# Nanobody variants against an Acinetobacter Bro-N domain-containing protein

The starting design is a 117-residue nanobody (VHH) directed at a Bro-N domain-containing protein from Acinetobacter. All structures and rankings here come from computation, and none has been measured.

Target sequence: MKISIFIFDGHDIRIALNDEGEPIFCLADVCSVLEIRNANPSRFNLVVDGVYVLLSATNGGTQELNFITEENLHRILLRSRKPKSRSFQDWAAKEALPAIRKIGGAA

Starting nanobody: QWQLVESGGGLVQAGGSLRLSCTASGFTVSDVNMGWYRQTAGNEREWVAFIRVSGRTNYADSVKGRFTISRDNAKNTVYLQMNSLKPEDTAVYYCAAFNIDALHLSWGQGTPVTVSS

Folding the sequences together gives this model.
């Protein structure tokens, strides 16, 4: 799965398409933007089916990156009281998702 | 304690087939996303196939149409059926289970596969 980098409010947001062409969001980047220190899956009632693990090479070895479906993203946003939650949701729907679908080959 | 034990690796000629098995203990395979990864000497571990809680499967482009991931819930086991094997498939194959509470993969010890030309 190819990772594309988008920018929201000065933050890098990594987004990919899964095998079915559905967008998946880097969980760590979402948490960084929303200032969530502990993304406990049971706190947000994340659906395990909607979590993807991508391996990324680093100078220190292989790193696991967790990516979440739009459904899981909405579960986080629903529970979040953070100031950027609404604007992040709007940005994702209006800018990021249309852009990644264009990259994914509306050819 | 989550434990994963792979078996079924070995030496096979190109064009041949192998079935890898991964038996889990400490958890139920149908409750987690499970996968197979592989690693060649001097390279990073790469994803091969995944089976999700829903039963949906995903494959790397390099193995699509040749490899099939499946599970047998009664035996608490996940399989990788590898057909039409190529020398490029030579690697150590690792079973992995996604622990959502830890946001982390748990790994088996690996089973070596060698595909001779």

Numbering is sequential along each chain, with no antibody scheme. The nanobody's CDR1 and CDR2 meet the target around V48, D49 and V51, and CDR2 also reaches target D19 and E20. CDR3 lies across target P41, V48, V53, E64 and N66, while framework residues touch target L55, A57 and T62. This design is the first lead, and each variant is built on the current lead.

## 1. R56->F/F98->I/L105->V

Binder R56 forms a salt bridge with target E20, F98 rests on target V48, V51, V53 and N66, and L105 meets target V53 and E64. The variant ranks far lower. No reliable pose emerges, and the three effects cannot be separated.

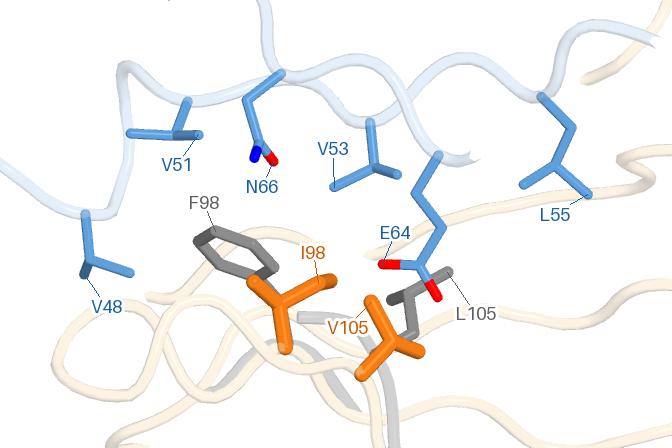
F98->I/L105->V overlaid on the lead's pose near target V51, V53 and E64, with old side chains gray, new ones orange and target residues blue. Each close-up shows one of several predicted models, with close polar atoms joined by dashes; the description keeps to bonds found in a majority of the models.

## 2. V53->N

The binder's V53 sits against target V48, and its backbone hydrogen-bonds to target D49. With asparagine, the design ranks far lower. Its placement is uncertain, but a polar amide is probably a poor partner for the target's valine.

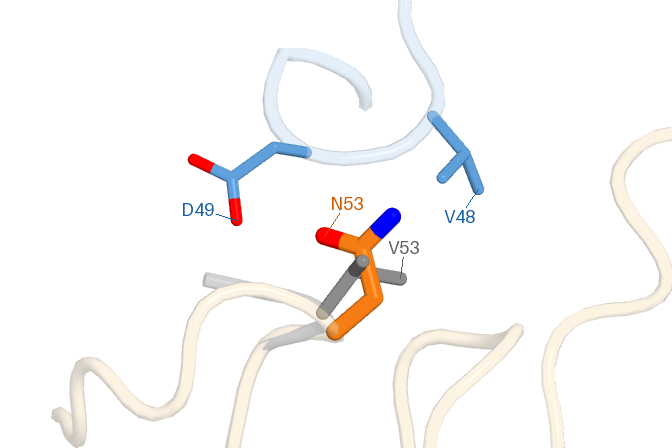
V53->N overlaid on the lead's pose beside target V48 and D49.

## 3. N33->D

In CDR1, N33 touches target V48 and hydrogen-bonds to the target backbone at V48 and V51. Aspartate ranks much lower and gives no dependable pose. It has nearly the same shape but lacks the amide's hydrogen-bond donor, which may leave a negative charge facing backbone carbonyls.

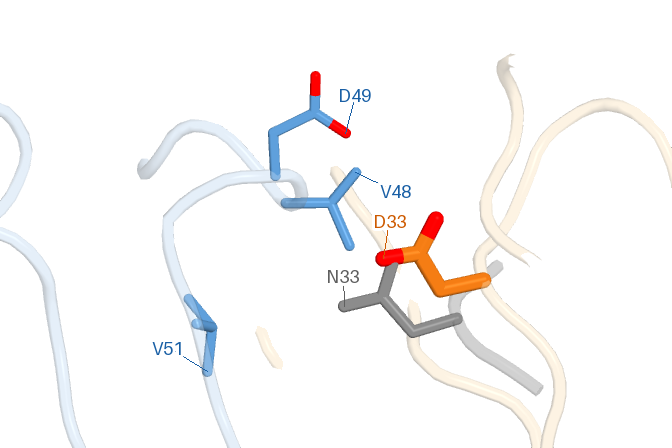
N33->D beside target V48, D49 and V51.

## 4. Y59->L/D101->S/L103->V

Binder Y59 and L103 hydrogen-bond through their backbones to target D19 and N66, respectively. L103 also lies against target L27 and P41, and binder D101 grazes that proline. Together the mutations rank far lower. The pose is unresolved; valine's shorter reach could matter, but no mutation is isolated.

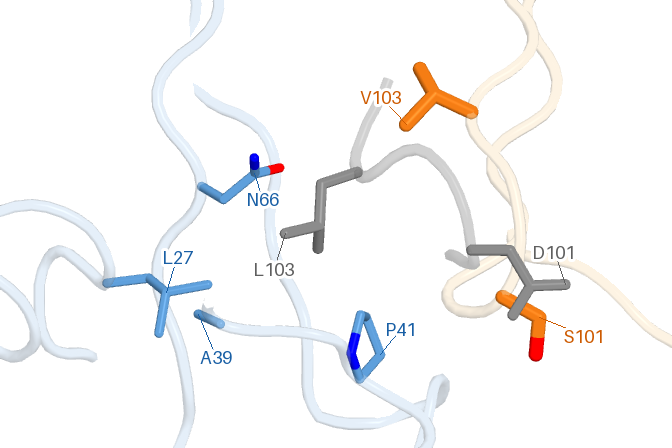
L103->V/D101->S overlaid on the lead's pose near target L27, P41 and N66.

## 5. L105->F

L105 in CDR3 contacts target V53 and E64, with a backbone hydrogen bond to the latter. Phenylalanine ranks far below the current lead. The model cannot place it reliably, perhaps because the rigid ring is too large for the space leucine fills.

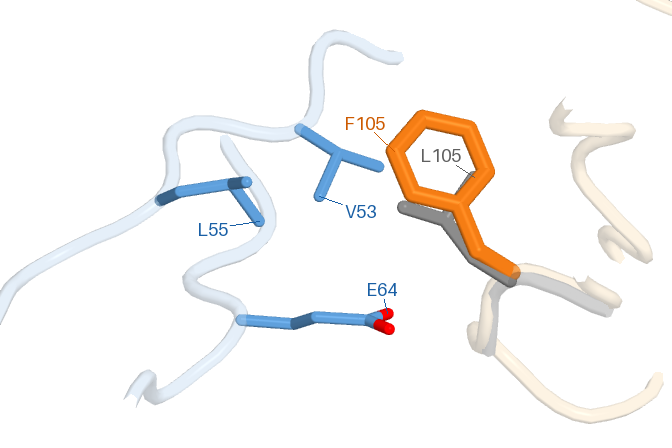
L105->F beside target V53, L55 and E64.

## 6. F98->Y

This mutation adds a hydroxyl to the binder ring that covers target V48, V51, V53 and N66. The variant ranks higher and becomes the current lead. Y98 stays against target V51, V53 and N66 and gains a hydrogen bond to N66. That bond plausibly outweighs the loss of the ring's V48 contact and of the backbone bond from binder Y59 to target D19.

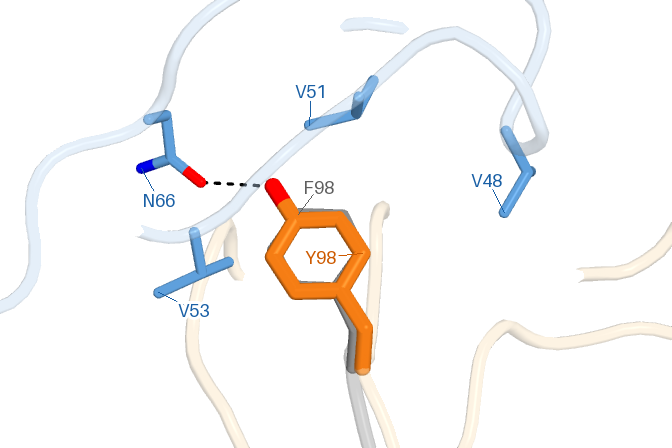
F98->Y among target V48, V51, V53 and N66.

## 7. Y98->M

Methionine replaces the binder tyrosine that rests on target V51 and V53 and bonds to N66. The result ranks far lower, with no trustworthy pose. A flexible chain probably replaces neither the flat packing surface nor the hydroxyl.

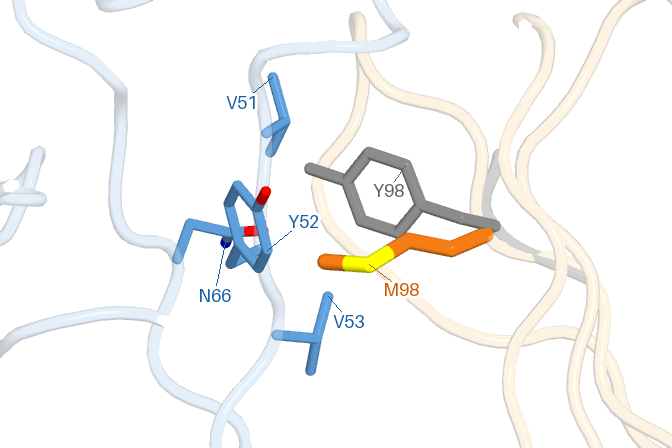
Y98->M overlaid on the lead's pose near target V51, V53 and N66.

## 8. D31->I/N33->M/Y98->L

Binder D31 brushes target V48, N33 bonds to the target backbone at V48 and V51, and Y98 engages target V51, V53 and N66. This combination ranks much lower. Its contacts are uncertain, though removing the hydrogen-bonding groups of N33 and Y98 is a plausible cost.

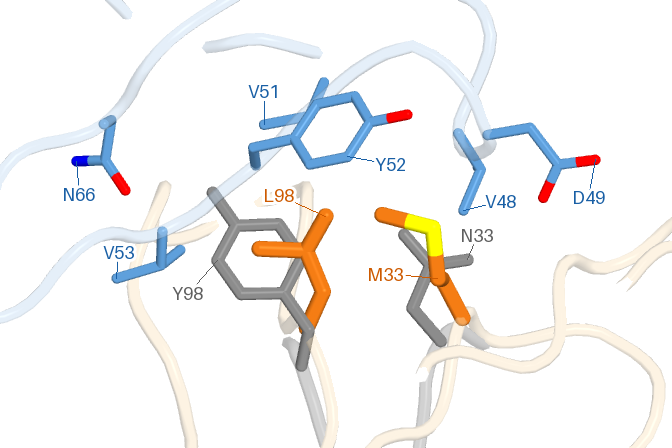
Y98->L/N33->M near target V48, V51, V53 and N66.

## 9. R52->E/N58->L/Y98->W

Binder R52 lies along target D49 and Y52 and bonds to the backbone of D49 and V51. Binder N58 touches target D19, and Y98 covers target V51, V53 and N66. The ranking is far lower, and no clear pose results. Repulsion from D49 or crowding by tryptophan could each contribute.

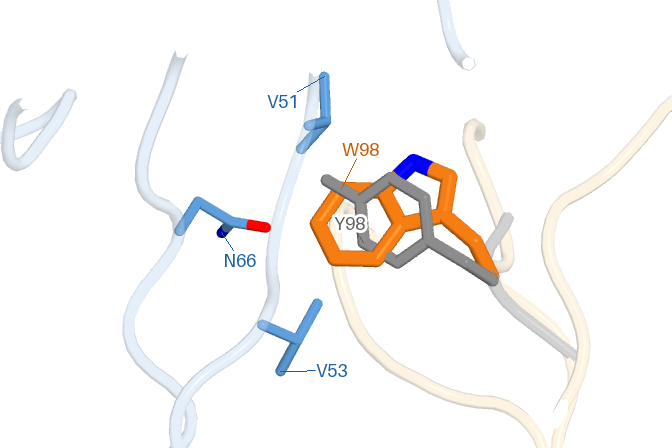
Y98->W overlaid on the lead's pose near target V51, V53 and N66.

## 10. H104->F

H104 in CDR3 hydrogen-bonds to target E64. Phenylalanine here ranks far lower. The complex is not placed reliably, but a bulky nonpolar ring seems ill suited to a spot beside a carboxylate.

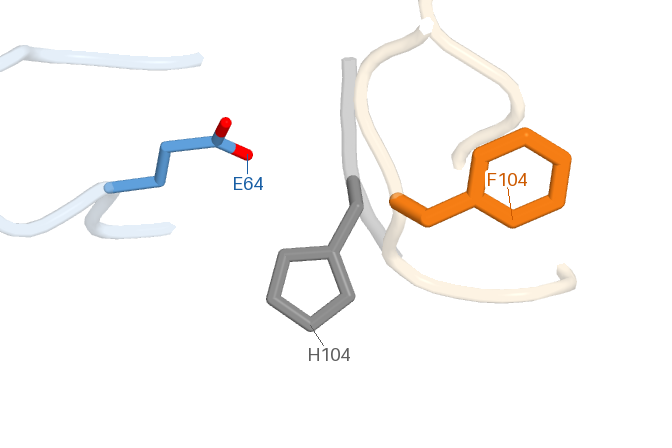
H104->F overlaid on the lead's pose beside target E64.

## 11. D101->E

Binder D101 has no persistent target contact, and glutamate lengthens it by one carbon. The variant ranks about level with the current lead and is not carried forward. E101 reaches target S42 with a hydrogen bond, which brings no evident advantage in this design.

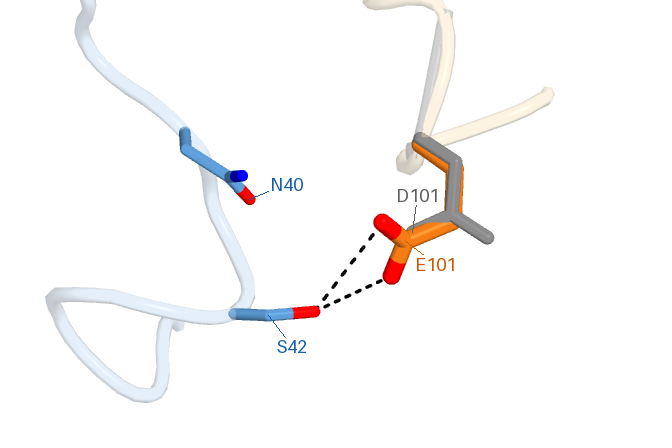
D101->E beside target N40 and S42.

## 12. H104->S

A small polar side chain replaces the binder histidine that bonds to target E64. Ranking higher, this variant becomes the current lead, with Y98 retained. S104 only grazes E64, so the contacts do not explain the gain. Given the phenylalanine result, small size or easy hydration may matter more than the hydrogen bond.

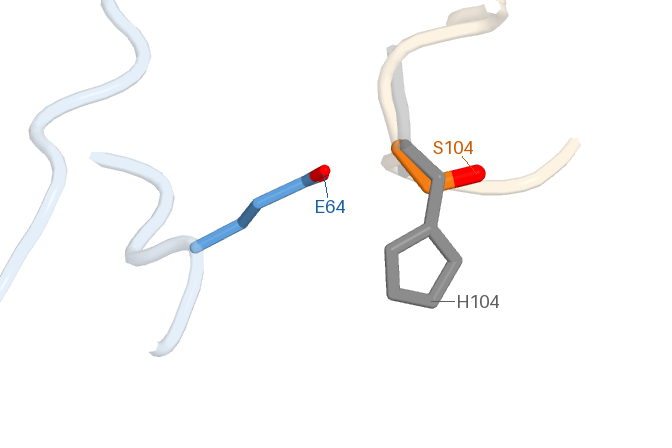
H104->S beside target E64.

## 13. R52->E/S104->N/L105->Y

Binder R52 engages target D49, V51 and Y52, S104 skims target E64, and L105 sits on target V53 and E64. The variant ranks far lower and lacks a convincing pose. Charge reversal beside D49 and a ring at binder position 105 are both plausible causes, neither isolated here.

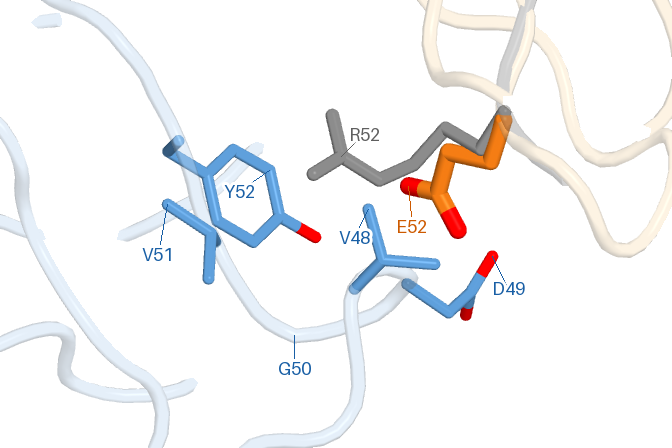
R52->E overlaid on the lead's pose near target D49, V51 and Y52.

## 14. S54->K/N58->T/D101->E

In the current lead, S54 hydrogen-bonds to target D49 through both backbone and side chain, N58 touches and bonds to target D19, and D101 has no lasting contact. The combination ranks higher, and all three mutations are carried forward.

K54 and T58 rest against target D49 and D19, respectively, without those hydrogen bonds, while E101 bonds to target S42. Binder R52 trades its packing against D49 for a salt bridge, R56 gains a salt bridge to target D19, I100 reaches target L46, and L103 stops packing against target N66. Better charge pairing with the acidic loops may help, but no single mutation can take the credit.

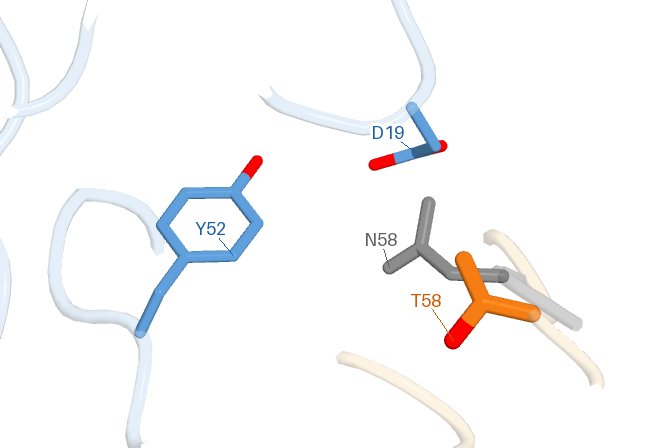
N58->T beside target D19 and Y52.

## 15. E101->D

This reversion shortens the binder side chain that bonds to target S42. It ranks lower, so E101 stays. Aspartate makes no steady contact, suggesting that glutamate's reach is useful here. The same exchange was neutral in variant 11, so its value appears to depend on the surrounding sequence.

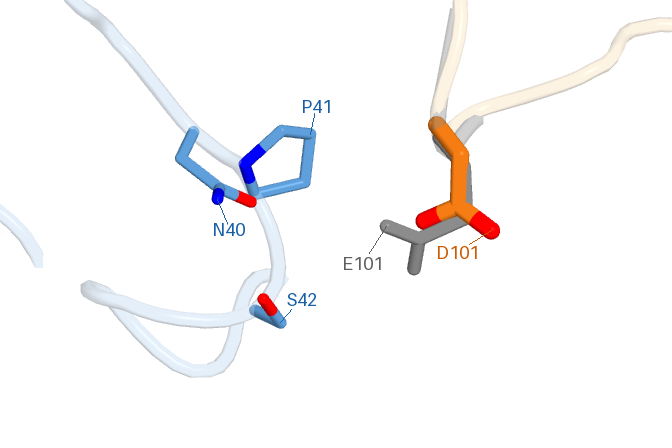
E101->D near target N40, P41 and S42.

## 16. R52->M

Binder R52 pairs with the charge of target D49, bonds to the backbone of D49 and V51, and leans on Y52. Methionine ranks far lower. It packs against target D49 and Y52, and binder K54 gains a backbone bond to D49, but arginine's polar contacts are gone. Packing alone apparently cannot replace them.

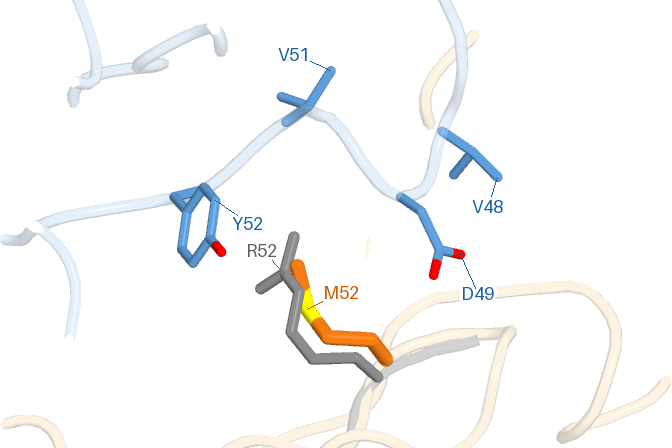
R52->M near target D49, V51 and Y52.

## 17. L103->Y

L103 in CDR3 nestles against target L27 and P41, with a backbone bond to target N66. The tyrosine variant ranks much lower. It keeps these contacts, and binder T58 even gains a hydrogen bond to target D19, so the contacts leave the drop unexplained. Strain from fitting the larger ring is one possibility.

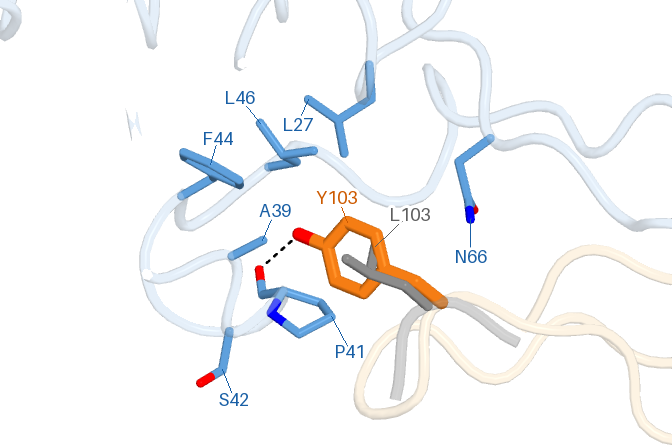
L103->Y among target L27, P41, L46 and N66.

## 18. F50->M/Y98->S/L105->N

Binder F50 lightly touches target V53, Y98 covers target V51, V53 and N66, and L105 meets target V53 and E64. This variant ranks far lower, without a reliable pose. Stripping nonpolar cover from the target's valines is a likely reason, though each mutation's share is unknown.

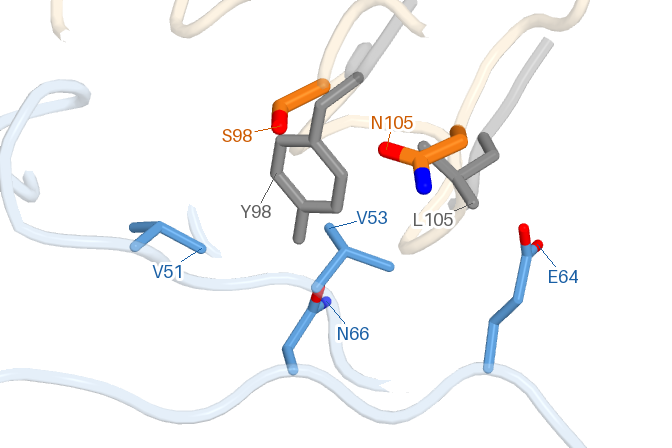
L105->N/Y98->S near target V51, V53, E64 and N66.

## The final design and what the predictions favor

The best design is variant 14, which carries S54->K/N58->T/F98->Y/D101->E/H104->S relative to the start. It ranks far higher than the starting nanobody, and its interface is predicted with confidence.

Final sequence: QWQLVESGGGLVQAGGSLRLSCTASGFTVSDVNMGWYRQTAGNEREWVAFIRVKGRTTYADSVKGRFTISRDNAKNTVYLQMNSLKPEDTAVYYCAAYNIEALSLSWGQGTPVTVSS

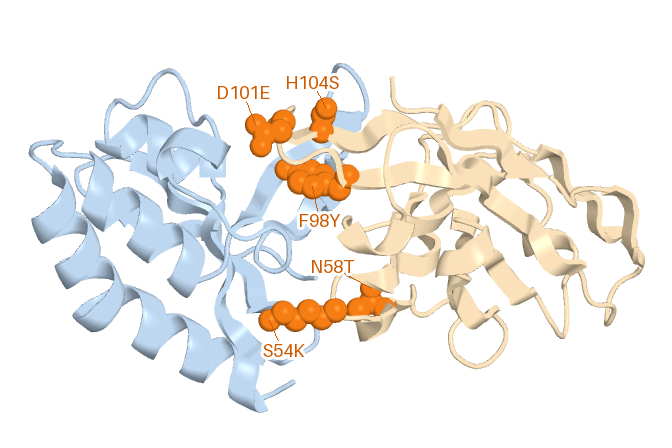
The whole final complex, with the target pale blue, the binder pale orange and side chains that differ from the start as orange spheres.

Over the target's nonpolar surface, the predictions favor closely fitted CDR3 side chains. Tyrosine at 98 covers target V51 and V53 while bonding to N66, and leucines at 103 and 105 combine packing with backbone hydrogen bonds. Binder I100, never varied, lies on target P41, L46 and V48. Nearby, a small polar serine is preferred at binder position 104 and, in the final sequence, glutamate at 101 to reach target S42.

Around the target's V48 and acidic loops, the predictions favor binder N33 and R52 for bonds to the target backbone, and a nonpolar valine at binder position 53. Binder R52, K54 and R56 supply positive charge opposite target D49, D19 and E20, though K54 and R56 are never tested alone.

The binder changes to avoid, on these predictions, are an acid at 33, loss of arginine at 52, a polar amide at 53, a nonaromatic residue at 98, and bulky aromatic rings at 103, 104 or 105.